# An antibody Fv against a DUF6922 domain-containing protein

The antibody covered a surface of the DUF6922 domain-containing protein made of a tryptophan-bearing loop near the N-terminus, a helix with both acidic and basic side chains, a second loop and the C-terminal tail.

Target sequence: MDLTLRPNLFWDVDVQTIDLQKHKTSVIERIVTRGRWTEFLEILQFYGKPTVKEVMLNARWLDKRTLAFCSAIFNTPSSEFRCYKLAQLNPEHWDY

Starting antibody: VH: EVTLKESGPALVKPTQTLTLTCTFSGFSLDNPRLAIGWIRQPPGKALEWLANINYEDWENYNPSLKNRLTISKDTSKNQVVLTMTNMDPVDTATYYCARLHEHSVDVWGQGTMVTVSS VL: DIQMTQSPSSLSASVGDRVTITCLASEDLDGQLAWYQQKPGKAPKLLIYAASNLQSGVPSRFSGSGSGTDYTLTISSLQPEDFATYYCQQNQKGRLTFGGGTKVEIK

Backbone model:
């Protein structure tokens, strides 16, 4: 089972040092936030839907489009997401 | 308002270790699109990237300097720290703290000049 | 490492001139190319990101174009405040590199 990572998704890390198990949180967040639909389906198959959902629930920051997408795809109210709760304390995060 | 401010010594002797601190404000490093790093510029020369650190403390180094660099983050103080060992006169440069927004540097500190000489 | 070749290294121009600066990358940048302006004694300032997007607060006389390995910064009508050094920059694979710079001087 392979997972192909486009280099331009990872501006802040050396792509060759990514470990798909050790760094799964970062890989999942980056793919869900910036990846293509086909890449999203690949991480669902590779990590499993429950793992992807758990990572996104616990993300500290998601843009509004990504939060809405996750709420819909995981059938989970936006208010259950950590990023939503944190954004209530600092709404300017969403204007980014 | 987003700000980055560098602090550290203006003069360092050869072989000494340079420690630079960047104090930032106006944004959160919880945002996975952001990273903070360091870029230097020798007098009259081009810009050279040194290192950056992201929201999960993932460190990324210029491979040509990797053995001499350490970057760290203290979120309780809104600080990022760069340490560069075994300084040499060729390392004389202005050192900038930089905020990466994805693939580009959208905020620069004013820079701090570090001179390495006997 | 992706090498960035910027040309020309310097140029002289008059106020009102159209100025074109080019940046050639050794690999495809997928449109992720930025341009910076730097005045003496000052930090660089982001002008253009993602090849063609104008950063907020940057005058519309600045524009960027290009794709793949070839990118261009254009100043449509040079102003006195535009005399500076310009840098291109890429950050593919997490390894940030800059071009050598182009110094724009008054003729």
């Amino acid at each position: 089972m392979d997972l192909t990572l486009r280099p331009n998704l990872f501006w802040d890390v050396d792509v060759q040092t990514i470990d798909l198990q050790k760094h799964k949180t970062s890989v999942i967040e980056r793919i869900v936030t910036r990846g293509r639909w086909t890449e999203f389906l690949e991480i669902l198959q590779f990590y499993g839907k429950p793992t992807v959902k758990e990572v996104m629930l616990n993300a500290r920051w998601l843009d509004k489009r990504t939060l809405a997408f996750c709420s819909a795809i995981f059938n989970t109210p936006s208010s259950e997401f950590r990023c939503y709760k944190l954004a209530q304390l600092n709404p300017e995060h969403w204007d980014y | 308002e987003v700000t980055l401010k560098e602090s550290g010594p203006a003069l360092v002797k050869p072989t000494q270790t340079l420690t630079l601190t960047c104090t930032f404000s106006g944004f959160s490093l919880d945002n996975p699109r952001l990273a903070i790093g360091w870029i230097r510029q020798p007098p009259g020369k081009a810009l050279e990237w040194l290192a950056n650190i992201n929201y999960e403390d993932w460190e990324n180094y210029n491979p040509s300097l990797k053995n001499r660099l350490t970057i760290s983050k203290d979120t309780s103080k809104n600080q990022v720290v760069l340490t560069m060992t075994n300084m040499d006169p060729v390392d004389t440069a202005t050192y900038y703290c930089a905020r990466l927004h994805e693939h580009s540097v959208d905020v620069w500190g004013q820079g701090t000049m570090v001179t390495v000489s006997s | 490492d992706i090498q960035m070749t910027q040309s020309p290294s310097s140029l002289s121009a008059s106020v009102g001139d159209r100025v074109t600066i080019t940046c050639l990358a050794s690999e495809d940048l997928d449109g992720q190319l930025a341009w910076y302006q730097q005045k003496p004694g000052k930090a660089p300032k982001l002008l253009i990101y993602a090849a063609s997007n104008l950063q907020s607060g940057v005058p519309s006389r600045f524009s960027g174009s290009g794709s793949g390995t070839d990118y261009t910064l254009t100043i449509s009508s040079l102003q006195p405040e535009d005399f500076a050094t310009y840098y291109c920059q890429q950050n593919q694979k997490g390894r940030l590199t800059f071009g050598g710079g182009t110094k724009v001087e008054i003729k």

All structures and outcomes here were computed, and none was tested experimentally. Numbering is sequential along each chain rather than by an antibody scheme. Antibody residues are marked heavy or light, and unmarked residues belong to the target. Each design was built on the best one so far, called the reference, and compared with it.

## The charged helix and its neighbours

According to the prediction, the heavy Arg33Ala/Asn52Phe design bound about as well as the reference, so the starting antibody was kept. Heavy Arg33, in CDR-H1, had rested on Trp11 and formed a salt bridge with Asp63, but also lay near the positive Arg34. Alanine only brushed the target, and heavy Phe52 found no stable contact. Relief from repulsion may have offset the lost salt bridge.

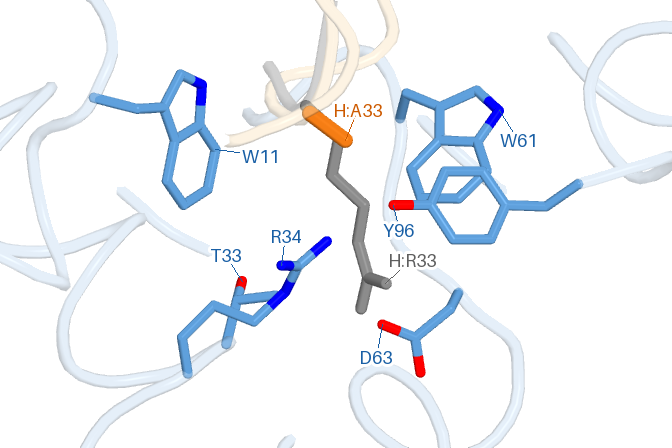
Heavy Arg33Ala near Trp11, Arg34 and Asp63, with the old side chain in gray, the new one in orange and target residues in blue. In every panel, a dashed line is a polar contact in that particular model; the description keeps to bonds found in a majority of the models.

Against the target, the design with heavy Glu56Arg and light Lys93Asn was predicted to perform better than the reference. Heavy Glu56, in CDR-H2, had hydrogen-bonded to Ser26 while sitting close to the negative Glu29. Arginine formed a salt bridge with Glu29 instead. Light position 93 only grazed the target before and after, so turning repulsion into attraction seemed the likelier cause, although neither mutation was tried alone. Both were carried forward.

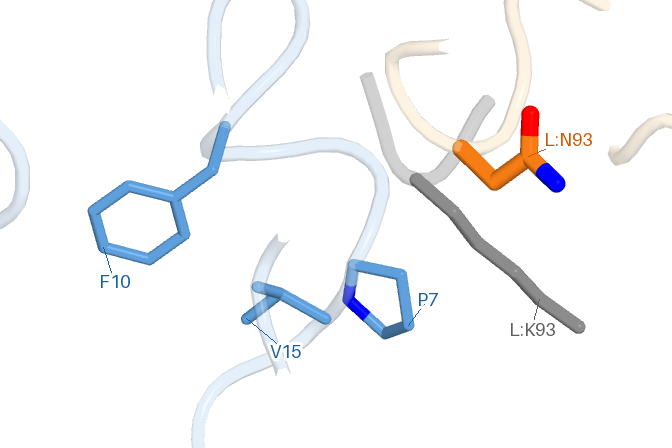
Light Lys93Asn with Pro7, Phe10 and Val15 of the target.

With heavy Trp58Phe/Asn60Gln, predicted binding improved, and this design became the reference. The smaller ring at heavy 58 still lay against Val13, His23 and Ser26 but no longer reached Ile18, while glutamine loosened the packing of heavy 60 on Asp12 and Val13. Heavy Ala35 and heavy Leu100 settled against Trp11, whose backbone exchanged a hydrogen bond with light Asn91 for one with light Gly94. The benefit may have come from this resettling.

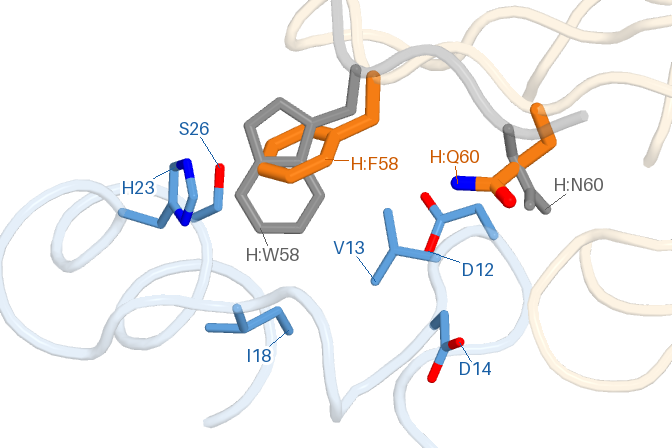
Heavy Trp58Phe/Asn60Gln with Asp12, Val13, Ile18, His23 and Ser26.

The model had the heavy Asn31Ser/Arg33Lys design binding worse than the reference. Serine kept heavy 31 against Trp61. Lysine also leaned on Trp61, giving up the Asp63 salt bridge while staying near Arg34. Unlike the earlier alanine, it plausibly retained the cost of a positive charge without the reward, though the serine may have contributed.

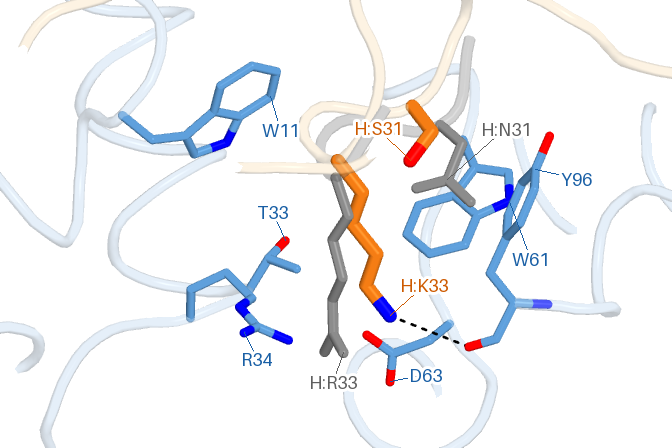
Heavy Asn31Ser/Arg33Lys with Arg34, Trp61 and Asp63.

## The loop around Trp11

The light Gln32Asn/Gly94Arg design performed worse against the target than the reference in the prediction. Light 32 remained at the fringe, beside Asn8. In CDR-L3, the main-chain hydrogen bond between light Gly94 and Trp11 gave way to an arginine that bonded to the Pro7 backbone and lay across Pro7 and Trp11. Heavy Ala35 and heavy Leu100 came away from Trp11, suggesting that the added side chain disturbed the fit around it.

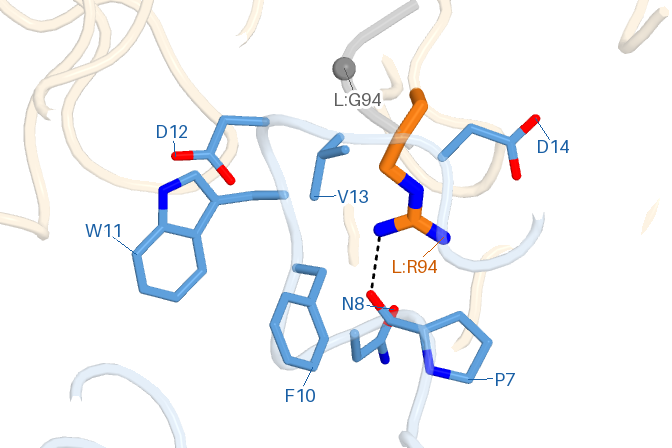
Light Gly94Arg with Pro7, Phe10 and Trp11.

With heavy Asn31Pro/Ala35Tyr, computed binding suffered badly. Proline kept the Trp61 contact and added Tyr96, while tyrosine reached Asp12 as well as Trp11. Between them, however, heavy Pro32 lost its backbone hydrogen bond to Arg30, and heavy Arg33 lost its Asp63 salt bridge and its packing against Arg34. A rigid residue, a bulky one or both probably distorted CDR-H1.

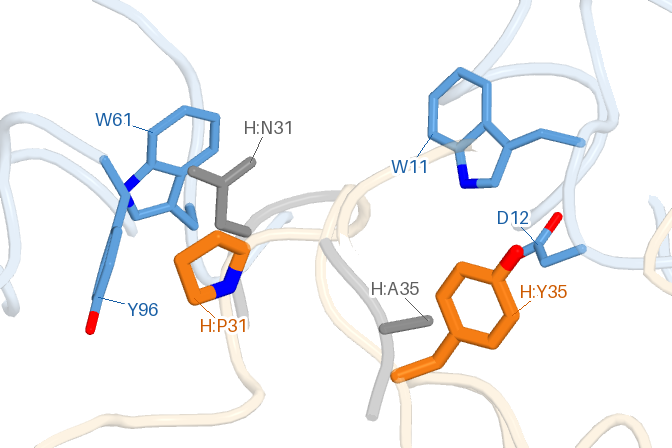
Heavy Asn31Pro/Ala35Tyr with Trp11, Asp12, Trp61 and Tyr96.

According to the prediction, the design with heavy Asn54Ile and light Asn93Ile bound far worse than the reference. Heavy Asn54 had hydrogen-bonded to Asp12, and light Asn93 had come to rest against Asp14. The mutant could not be placed reliably on the target, so its contacts were unknown. An isoleucine side chain offers a carboxylate no hydrogen bond, which may have made it a poor neighbour for either aspartate.

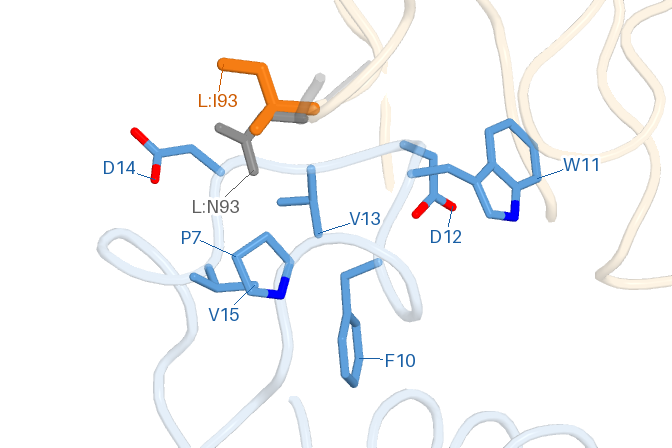
Light Asn93Ile with Asp12, Val13, Asp14 and nearby target residues.

Against the target, the design with heavy Phe27Ser and light Gly94Leu was expected to perform far worse than the reference. Heavy 27 only skimmed the C-terminal tail in either form. Light Leu94 pressed against Asp14 and lacked the glycine's backbone bond to Trp11. Both replacements of this glycine thus removed the same bond, although losing the heavy-chain phenylalanine could also have unsettled CDR-H1.

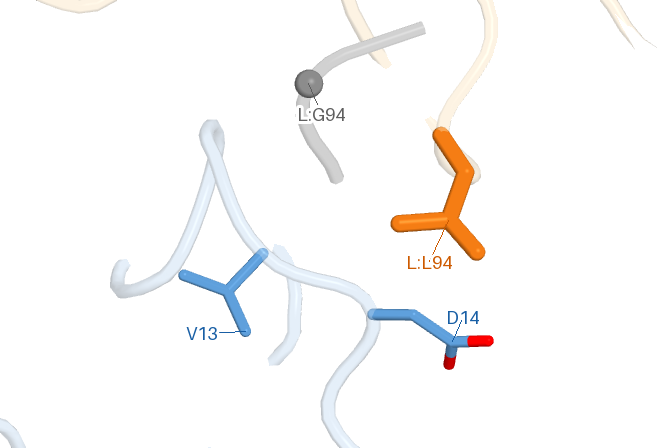
Light Gly94Leu beside Val13 and Asp14, with the old antibody laid onto the new pose.

## From the helix to the Asn8–Asp14 stretch

As for heavy Phe58Tyr/Glu102Arg, modelled binding suffered greatly. Heavy Glu102, in CDR-H3, had formed a salt bridge with Arg34. Arginine preserved the packing on Trp11 but set two positive charges side by side. Tyrosine at heavy 58 held Val13 and His23 and let go of Ser26. The charge reversal was the more obvious suspect, but its effect was not isolated.

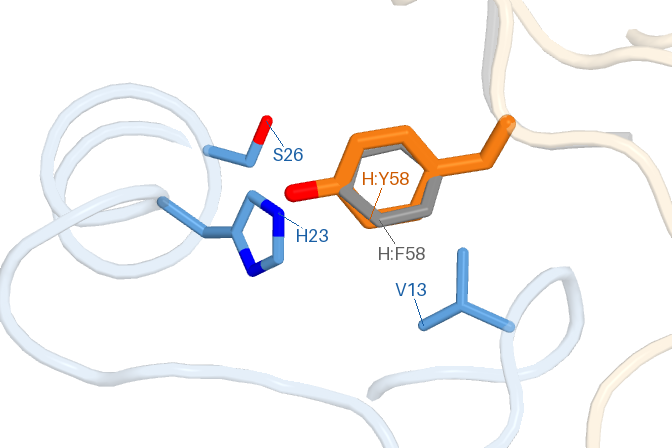
Heavy Phe58Tyr with Val13, His23 and Ser26.

The heavy Ser28Met/Gln60Leu design was predicted to bind worse than the reference. Methionine lost the serine's packing against His93. Leucine lay on Asp12, Val13 and Asp14, which glutamine had hardly reached, while heavy Ala35 and heavy Leu100 left Trp11. Covering two carboxylates with a nonpolar side chain may have cost more than the extra contact returned.

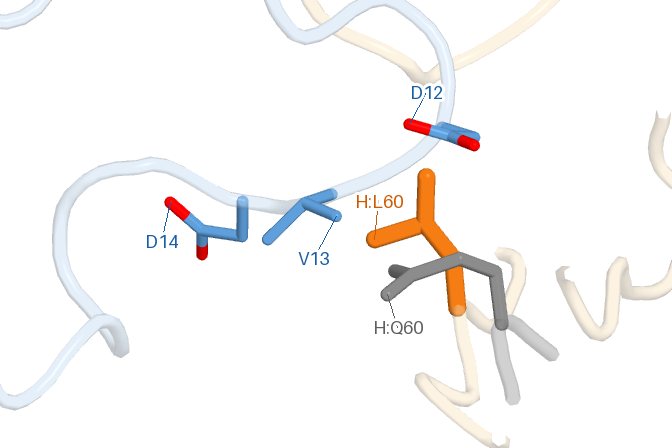
Heavy Gln60Leu with Asp12, Val13 and Asp14.

Against the target, the design with heavy Ala35Pro and light Asp30Lys performed far worse than the reference in the model. Heavy 35 lost its contact with Trp11 and merely grazed Asp12. Light Asp30 had hydrogen-bonded to Asn8, whereas lysine found no lasting partner. The backbone bond from heavy Pro32 to Arg30 also disappeared, consistent with the new proline reshaping CDR-H1, though either mutation could have been responsible.

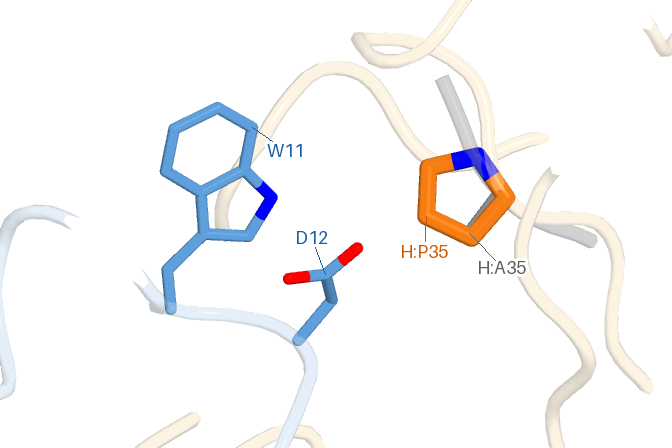
Heavy Ala35Pro with Trp11 and Asp12.

## CDR-H1, between Arg60 and the helix

With heavy Asp30Tyr/Leu100Ser, predicted binding was essentially unaffected, and the reference stayed. Tyrosine still lay against Arg60 but gave up the aspartate's salt bridge to it and the contact with Trp61. Serine withdrew heavy 100 from Trp11. Heavy Arg33 and light Asn91 both regained contact with Trp11, which perhaps compensated.

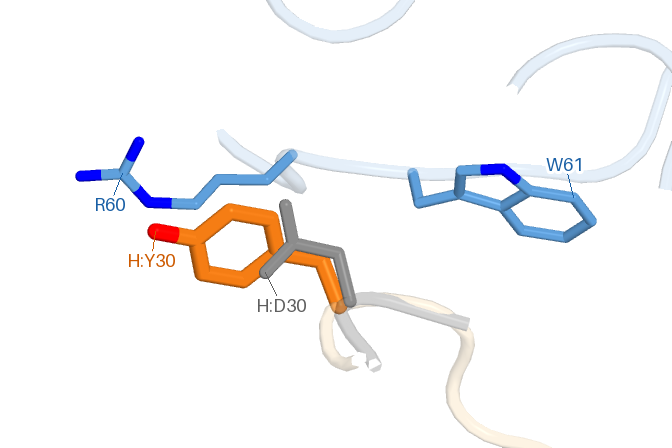
Heavy Asp30Tyr with Arg60 and Trp61.

According to the prediction, the heavy Pro32Leu/Ala35Ser design bound better than the reference, and it took over that role. Heavy Pro32 had touched Trp61 and bonded to Arg30 through its backbone. Leucine instead nestled among Trp11, Glu29, Arg30 and Thr33. Serine at heavy 35 left Trp11 and only brushed Asp12, while light Asn91 recovered its bond to the Trp11 backbone. Leucine plausibly filled space between loop and helix, where even charged residues offer nonpolar stems, but the gain belonged to the pair.

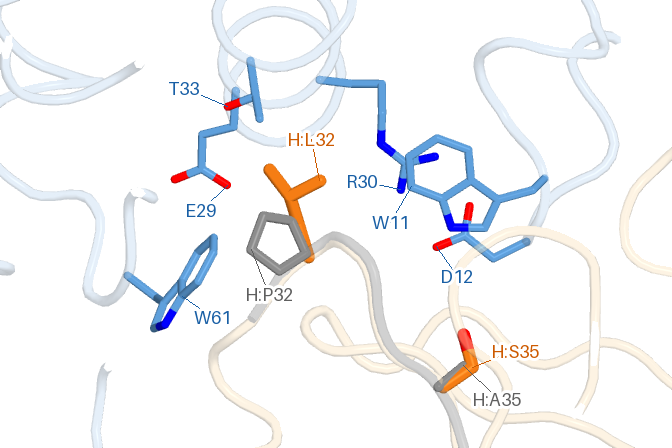
Heavy Pro32Leu/Ala35Ser with Trp11, Asp12, Glu29, Arg30, Thr33 and Trp61.

## The N-terminal backbone and the C-terminal tail

Against the target, the heavy Gln60His/His103Tyr design was computed to perform worse than the reference. Tyrosine at heavy 103 reproduced the histidine's bond to the Asn8 backbone and its packing on Asn8 and Trp11. Heavy 60 went from resting on Val13 to covering Asp12 through Asp14 and bonding to the Asp12 backbone. These contacts did not explain the decline.

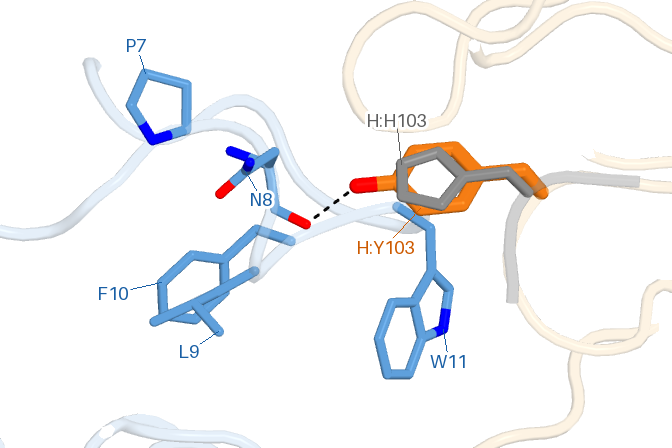
Heavy His103Tyr with target residues Pro7 through Trp11.

With heavy Gly26Leu and light Asn91Asp, predicted binding suffered severely. Heavy 26 stayed on the margin near Glu92. Light 91 lost its hydrogen bond to the Trp11 backbone, and heavy Phe58 slipped off Ser26. Unlike asparagine, a charged aspartate side chain cannot donate a hydrogen bond, which may account for the result. Replacing the glycine could also have strained the heavy-chain loop.

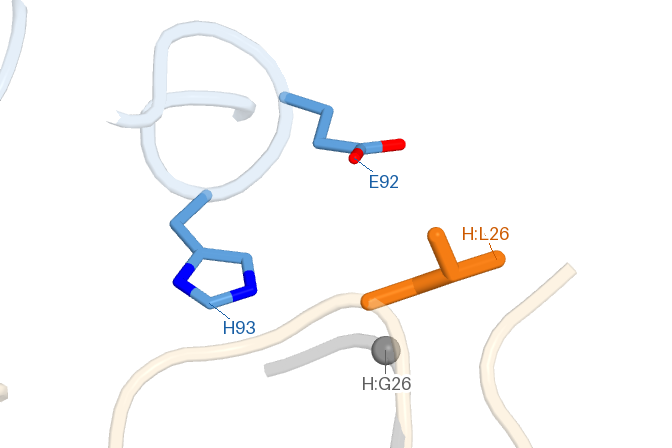
Heavy Gly26Leu with Glu92 and His93.

## The whole interface

The best design carried heavy Pro32Leu/Ala35Ser/Glu56Arg/Trp58Phe/Asn60Gln and light Lys93Asn. It was predicted to bind far better than the starting antibody, with a confidently modelled interface.

Final antibody: VH: EVTLKESGPALVKPTQTLTLTCTFSGFSLDNLRLSIGWIRQPPGKALEWLANINYRDFEQYNPSLKNRLTISKDTSKNQVVLTMTNMDPVDTATYYCARLHEHSVDVWGQGTMVTVSS VL: DIQMTQSPSSLSASVGDRVTITCLASEDLDGQLAWYQQKPGKAPKLLIYAASNLQSGVPSRFSGSGSGTDYTLTISSLQPEDFATYYCQQNQNGRLTFGGGTKVEIK

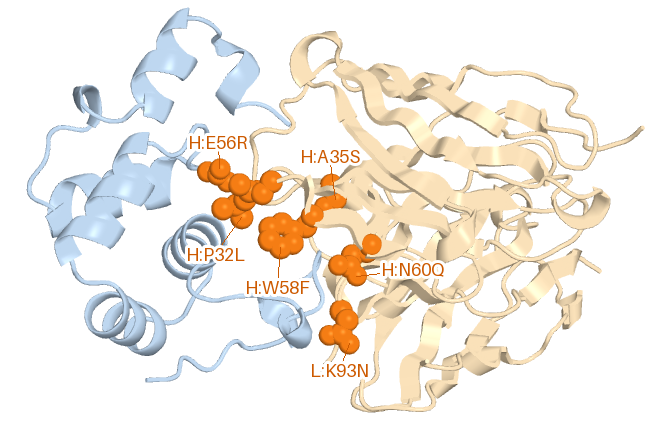
The final complex, with the target in pale blue, the antibody in pale orange and side chains that differ from the start as orange spheres.

Because mutations came in pairs, preferences at single positions remained inferences. Along the helix, the predictions favored complementary charges, with arginine at heavy 56 facing Glu29 and glutamate at heavy 102 facing Arg34. They also favored nonpolar packing, with leucine at heavy 32 between Trp11 and the helix, and phenylalanine at heavy 58 against Val13, His23 and Ser26.

Around Trp11, they favored small residues and hydrogen-bonding partners: glycine at light 94, serine or alanine at heavy 35, and asparagine at heavy 54, light 91 and light 93. Light Asp30 and heavy His103 held Asn8, and a glutamine making modest contact sufficed at heavy 60. The salt bridges to Arg60 and Asp63 each appeared dispensable.

The predictions disfavored a new positive charge beside Arg34, nonpolar side chains against Asp12 and Asp14, bulk at light 94, and tyrosine or proline at heavy 35. Above all, they favored preserving the fit around Trp11 over simply adding contacts.